The target was bL17, a protein of the large subunit of the bacterial ribosome.

Target sequence: MQHARKKFRVGRTSSHNRCMLANMLKSLIHYERIETTLPKAKELRRHADKMITLAKKNSLAARRIAIGRLMVRYNKLTSKEARQAKGGDTSVYNVDRLVVNKLFDELGNRFVERKGGYTRILKLQNRIGDNAQKCIIEFLAS

Starting binder, an 87-residue helical minibinder: SEELEELLEIAKDLYQDMAKWLTPEYQEPFFKLFEERVEGAKEAAAKLEALPEEDRDEVEAKAMEMLEKINEKIDKVYEEQDEEEQQ

Predicted complex (target, then binder):
């Protein structure tokens, strides 16, 4: 807390770290593939595997726990936007609403037969001067 | 009740990982809010399962609003710690 790391961590508050992890996890669920560093990918893998385990339970309680973990924010819709969504046009939904639905309606069903290990990490070639190993983390196809 | 215990264990593990950025002083209010979220999720699920599907929209919207309010309280726990670190 009082070392040279303190200066390096000024931009890494506990709020920032929590939000960054939640956002990366949402991106991984949404796109199924993201580029990051190896330490972050290992952290994300643990969380992603637990999120799939929740999705496989396929209950409203599990969905609400996932919402809390992902820090999902329900976007407020105007009357016009609400009418568009009821008519089937969900383009007004924020990514958070789409992520939760994809997690439970698609990813949970994809892995119903698998007991764990729902992601893989693929190392990339580092550029000269990089300290952290770059990699891709992605969900398996099945 | 076996499935509920498994679900609670998964939730506990996820929330313990979220708490790793908090000192012990701030972990206590965080875990109190975690218990509130788990109980809220169980209560909402029970209410929704007791209703026909066509009647669930309003109850689900209110449950989502309640969960958002708890998320805001969790955000404040992290913000309070960050403010203390800046002082």
């Amino acid at each position: 807390m009082q070392h040279a790391r303190k200066k390096f961590r000024v931009g890494r508050t506990s709020s920032h770290n929590r939000c960054m992890l939640a956002n990366m996890l949402k991106s991984l669920i949404h796109y199924e593939r993201i580029e990051t560093t190896l330490p972050k990918a290992k952290e994300l893998r643990r969380h992603a595997d637990k999120m799939i385990t929740l999705a496989k339970k396929n209950s409203l309680a599990a969905r609400r726990i996932a919402i809390g973990r992902l820090m999902v924010r329900y976007n407020k819709l105007t009357s016009k936007e609400a009418r568009q969504a009821k008519g089937g046009d969900t383009s007004v939904y924020n990514v958070d609403r789409l992520v939760v639905n994809k997690l439970f309606d698609e990813l949970g069903n994809r892995f119903v037969e698998r007991k764990g290990g729902y992601t893989r990490i693929l190392k990339l070639q580092n550029r000269i001067g990089d300290n952290a190993q770059k990699c891709i983390i992605e969900f398996l196809a099945s | 009740s076996e499935e509920l215990e498994e679900l609670l264990e998964i939730a506990k593990d996820l929330y313990q990982d979220m708490a790793k950025w908090l000192t012990p002083e701030y972990q206590e209010p965080f875990f109190k809010l975690f218990e509130e979220r788990v109980e809220g999720a169980k209560e909402a699920a029970a209410k929704l399962e007791a209703l026909p599907e066509e009647d669930r929209d309003e109850v689900e919207a209110k449950a989502m609003e309640m969960l958002e309010k708890i998320n805001e309280k969790i955000d404040k726990v992290y913000e309070e710690q960050d403010e203390e670190e800046q002082q």

The site was mostly helical and rich in basic residues. Binder helix 1 lay along target H47, K50, M51, L54, K57, I65 and R69, helix 2 met target L60, A61 and R64, and the end of helix 3 reached target T13, S14, S15 and R18. All structures and effects on binding described here were computed, and none was tested by experiment.

## Round 1: L7I

Binder L7, in helix 1, rested against target A62 and I65. With L7I the design ranked better and became the current lead. The isoleucine contacted target K57, A61 and A62, suggesting that a side chain branched nearer the backbone fitted this patch more closely.

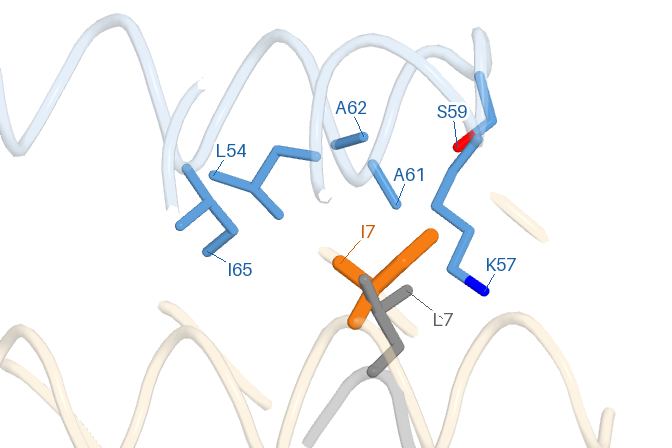
L7I near target L54, K57, A61, A62 and I65, with the old side chain gray, the new one orange and target residues blue. These views use one predicted model apiece and draw its polar contacts as dashes; the description keeps to bonds found in a majority of the models.

## Round 2: L14T, Y15F, D57E, Y78R

In helix 1, binder L14 touched target K50, M51 and R69, and Y15 grazed target G68. In helix 3, D57 paired with target K86, and Y78 lay against target S14 and R18. Mutated together, they gave a design that ranked far worse. It could not be placed reliably on the target. Lost nonpolar bulk at position 14 or a positive charge near target R18 may have contributed.

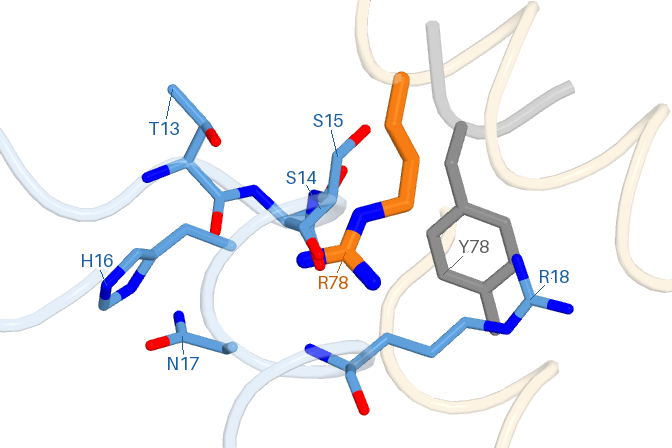
Y78R near target S14, S15 and R18, with the variant overlaid on the earlier design's pose.

## Round 3: Y78W

Y78W alone enlarged the binder ring that met target S14 and R18. The variant ranked worse, and its binding mode was uncertain. The indole may have been too bulky, though there were no dependable contacts to check this against.

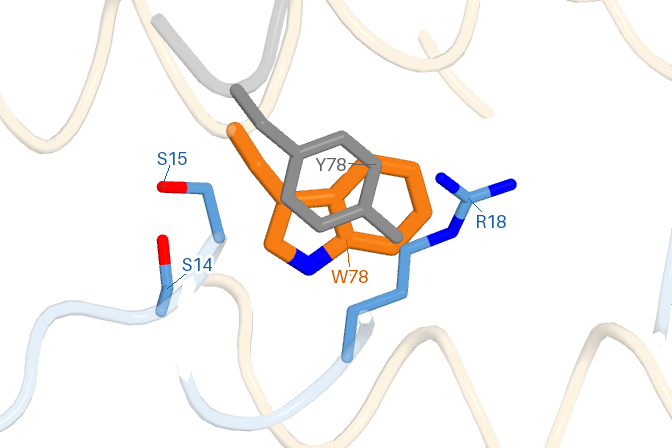
Y78W beside target S14, S15 and R18.

## Round 4: L48A

L48A trimmed a helix 2 leucine that leaned on target L60. The modelled interaction stayed about the same, and the mutation was not kept. Alanine scarcely reached L60, so that contact probably contributed little.

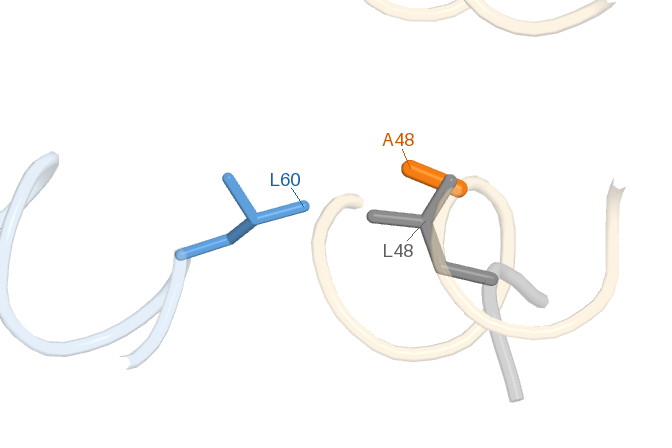
L48A beside target L60.

## Round 5: A11W

Binder A11, in helix 1, sat against target I65. A11W was predicted to destabilize the complex severely. No trustworthy pose emerged, plausibly because the helices approached too closely here to admit a tryptophan.

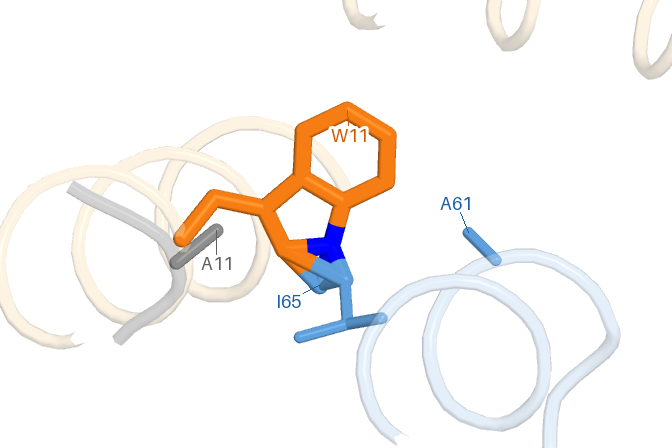
A11W with target A61 and I65.

## Round 6: L14F

L14F put an aromatic ring where the binder's leucine touched target K50, M51 and R69. The modelled interaction got much stronger, and this became the current lead. Phenylalanine kept those neighbors and added target H47 and I65, while binder D13 gained a salt bridge to target R46. The ring probably filled the space between two target helices more completely, using the nonpolar stems of lysine and arginine as walls.

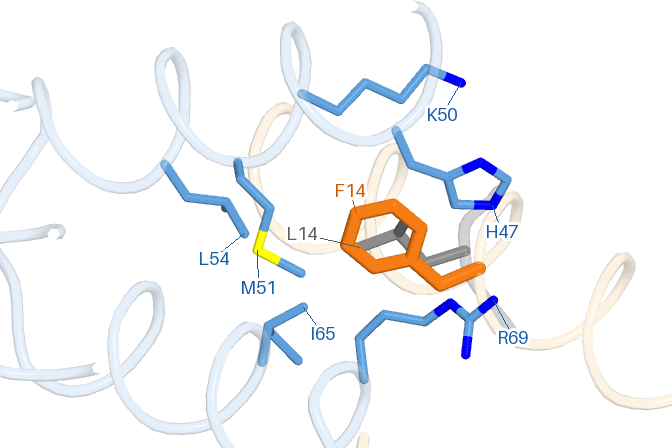
L14F among target H47, K50, M51, L54, I65 and R69.

## Round 7: A11M, A41S, E79R, Q81Y

Binder A11 contacted target I65, whereas binder A41, E79 and Q81 only brushed target R64, S15 and S14, respectively. The combination ranked far worse. M11 still met target I65 and Y81 settled against target S14, but S41 had no stable partner and R79 stayed peripheral. Crowding at position 11 would fit round 5, although the charge reversal near a basic surface was also a candidate.

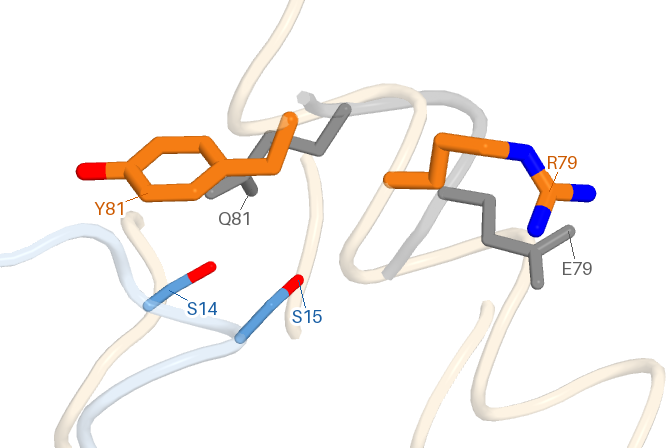
Q81Y and E79R near target S14 and S15.

## Round 8: Y78W

Y78W was tried again, now on a lead whose tyrosine touched target S14, S15 and R18 and made a backbone hydrogen bond to S14. The modelled interaction got much weaker. Tryptophan retained only target R18, suggesting that the larger ring could not sit close to the serines.

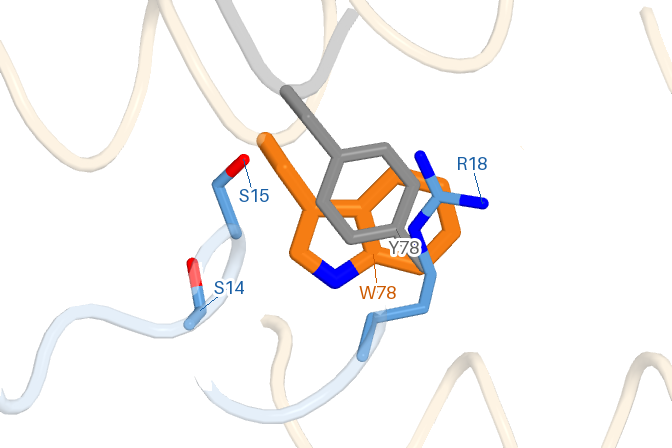
Y78W with target S14, S15 and R18.

## Round 9: E6Q, D17F, R37M, D82H

Binder E6 formed a salt bridge with target K57, as did D17 with target R46 and R69. Binder R37 lay on target R64 and I65, and D82 hydrogen-bonded to the backbone and side chains of target S14 and S15. Replacing all four was predicted to destabilize the complex greatly. The binder's placement became unreliable. Removing three well-paired carboxylates was a likely cause, but no single mutation could be blamed.

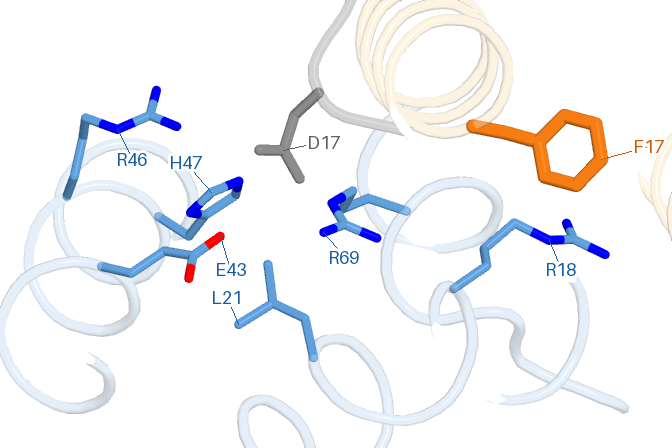
D17F near target E43, R46, H47 and R69, with the variant overlaid on the earlier design's pose.

## Round 10: E79D

E79D shortened a helix 3 acid that hardly reached target S15. The ranking was essentially unchanged, so E79 stayed. Aspartate formed a hydrogen bond to that serine, perhaps worth little more than the bonds to water it replaced.

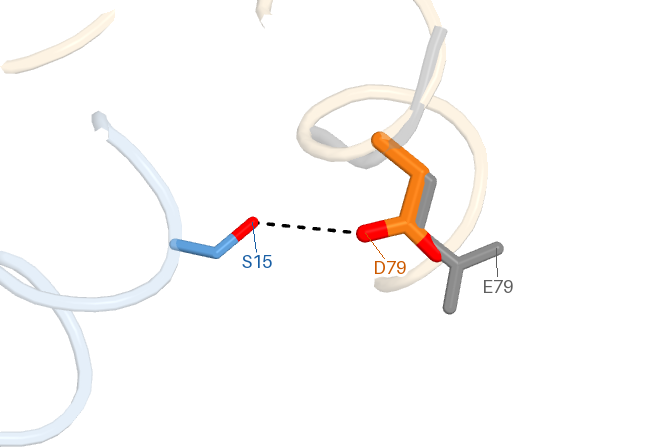
E79D beside target S15.

## Round 11: R37Y

Binder R37, in helix 2, contacted target R64 and I65 and hydrogen-bonded to the R64 backbone, bringing two positive charges close together. R37Y was predicted to stabilize the complex and was carried forward. Tyrosine preserved the packing and bonded to the backbone of both target residues. It probably did the arginine's job without the repulsion.

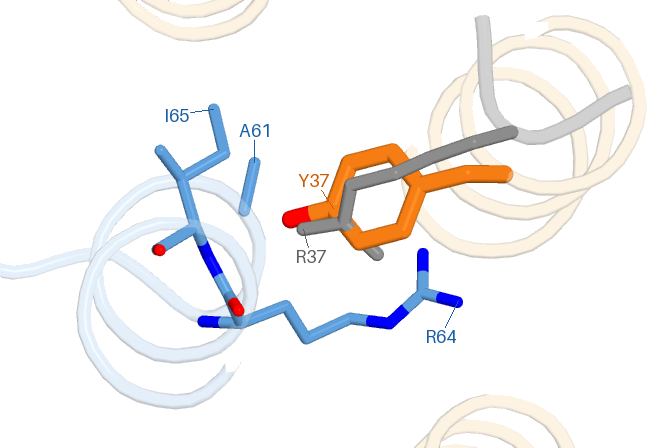
R37Y near target A61, R64 and I65.

## Round 12: W21Y, A41L, E68D, N71H

Binder W21 covered target S14, N17 and R18, and A41 skimmed target R64. In helix 3, E68 had no lasting contact, and N71 lightly touched target I67, G68 and R73. The four mutations together ranked better, giving a new current lead.

Y21 kept the tryptophan's partners, L41 reached target A61, R64 and I65, D68 formed a salt bridge with target R64, and H71 met target G68. Added packing and charge pairing could both have helped, but their shares were not separable.

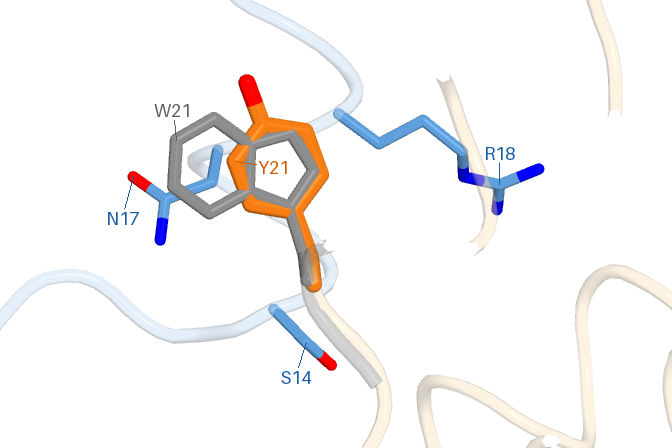
W21Y with target S14, N17 and R18.

## Round 13: M64K

Binder M64, in helix 3, lay across target L60 and R64. M64K made no appreciable difference to the ranking and was dropped. Lysine held on to target L60 alone, its long stem presumably standing in for methionine.

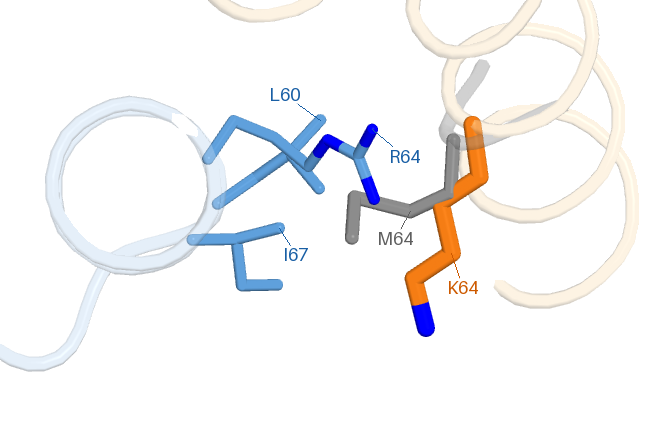
M64K near target L60, R64 and I67.

## Round 14: M18R

Binder M18, in helix 1, nestled against target R18 and R69. M18R weakened the modelled interaction. The new arginine hydrogen-bonded to the backbone of target G68 but carried its charge close to both target arginines. Repulsion likely outweighed the added bond.

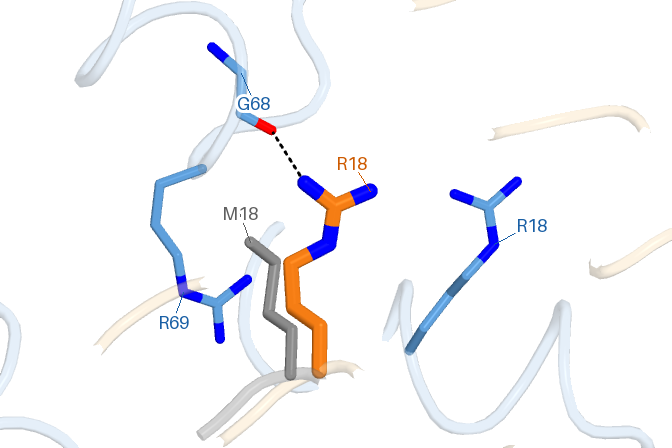
Binder M18R with target R18, G68 and R69.

## Round 15: A63E

A63E placed an acid at a helix 3 position in marginal contact with target L60. The variant ranked about level with the current lead and was not adopted. E63 formed a salt bridge to target R64 while binder D68 lost its own, so one pairing apparently replaced another.

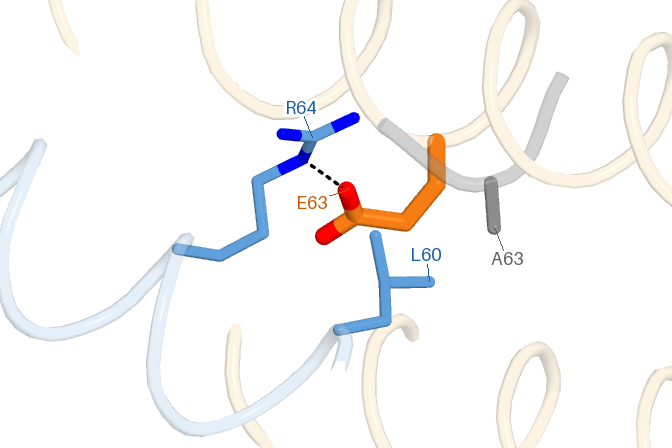
A63E near target L60 and R64.

## Round 16: E6W, D13Q, Y21T, E60S

Binder E6 paired with target K57, and D13 with target R46 and K50. Y21 covered target S14, N17 and R18, and E60 touched target L60. With all four mutated, the modelled interaction became far weaker. W6 lay on target T53 and K57, and Q13 and S60 hydrogen-bonded to target K50 and R64, respectively, but T21 only grazed target S14. The new contacts seemingly could not make up for the lost salt bridges and aromatic cover.

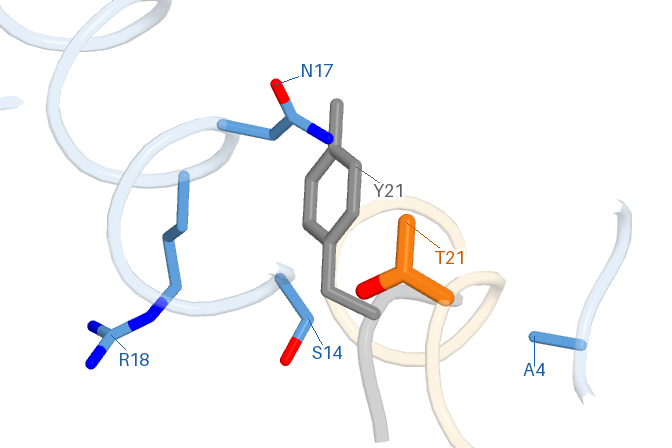
Y21T near target S14, N17 and R18.

## Round 17: I7V, Y37E, H71F, Y78L

Binder I7 contacted target L54, K57, A61 and A62, and Y37 hydrogen-bonded to target R64. H71 met target G68, and Y78 rested on target S14 and R18. This set ranked far worse. V7 kept the same partners, E37 paired with target R64, and F71 added target R18, which L78 no longer reached. Losing the tyrosine rings may have mattered, as may the loss of binder D17 and M18 contacts with target R69, but no one cause stood out.

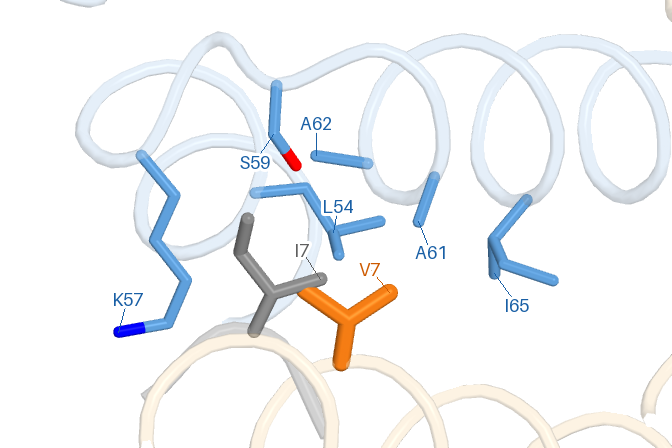
I7V among target L54, K57, A61, A62 and I65.

## Round 18: E60V

E60V made a helix 3 side chain nonpolar where it touched target L60. Predicted stability hardly moved, and the current lead was retained. The shorter valine only brushed that leucine, suggesting that this edge contact carried little weight.

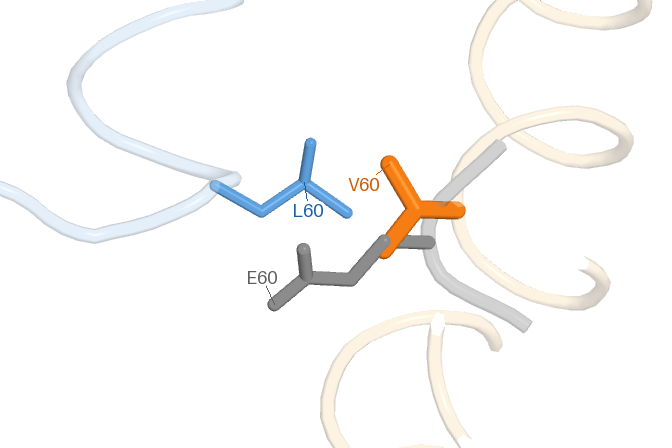
E60V beside target L60.

## The resulting design

The best design was the lead from round 12, carrying L7I, L14F, W21Y, R37Y, A41L, E68D and N71H. It ranked far better than the start, and its interface was predicted with confidence.

Final sequence: SEELEEILEIAKDFYQDMAKYLTPEYQEPFFKLFEEYVEGLKEAAAKLEALPEEDRDEVEAKAMEMLDKIHEKIDKVYEEQDEEEQQ

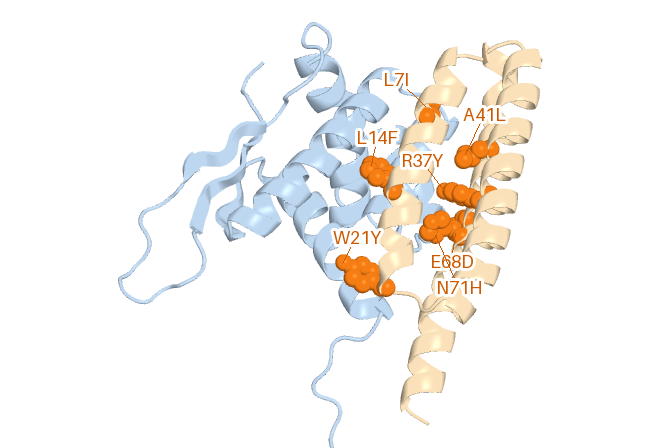
The final complex, with the target pale blue, the binder pale orange and side chains that differ from the start as orange spheres.

## What the predictions favored

The predictions favored closely fitted nonpolar side chains bordered by acids. The clearest gain came from phenylalanine at binder position 14, set among target H47, K50, M51, I65 and R69. Isoleucine at 7 and tyrosine at 37, next to target R64, each helped alone. Binder Y21, L41, D68 and H71 were supported only as a group.

Around this core, the favored design kept binder E6, D13, D17 and D75 opposite target lysines and arginines, and D82 against target S14 and S15. None of these acids was mutated alone, so their importance was inferred. Alanine at binder position 11, neutral methionine at 18 and tyrosine at 78 were preferred to every variant tried there, whereas single mutations at 48, 60, 63, 64 and 79 changed little.

The predictions argued against bulk at binder position 11, tryptophan at 78 and positive charge at 18 or 37 beside target arginines. Less directly, they also disfavored stripping away the paired acids or the aromatic ring at 21.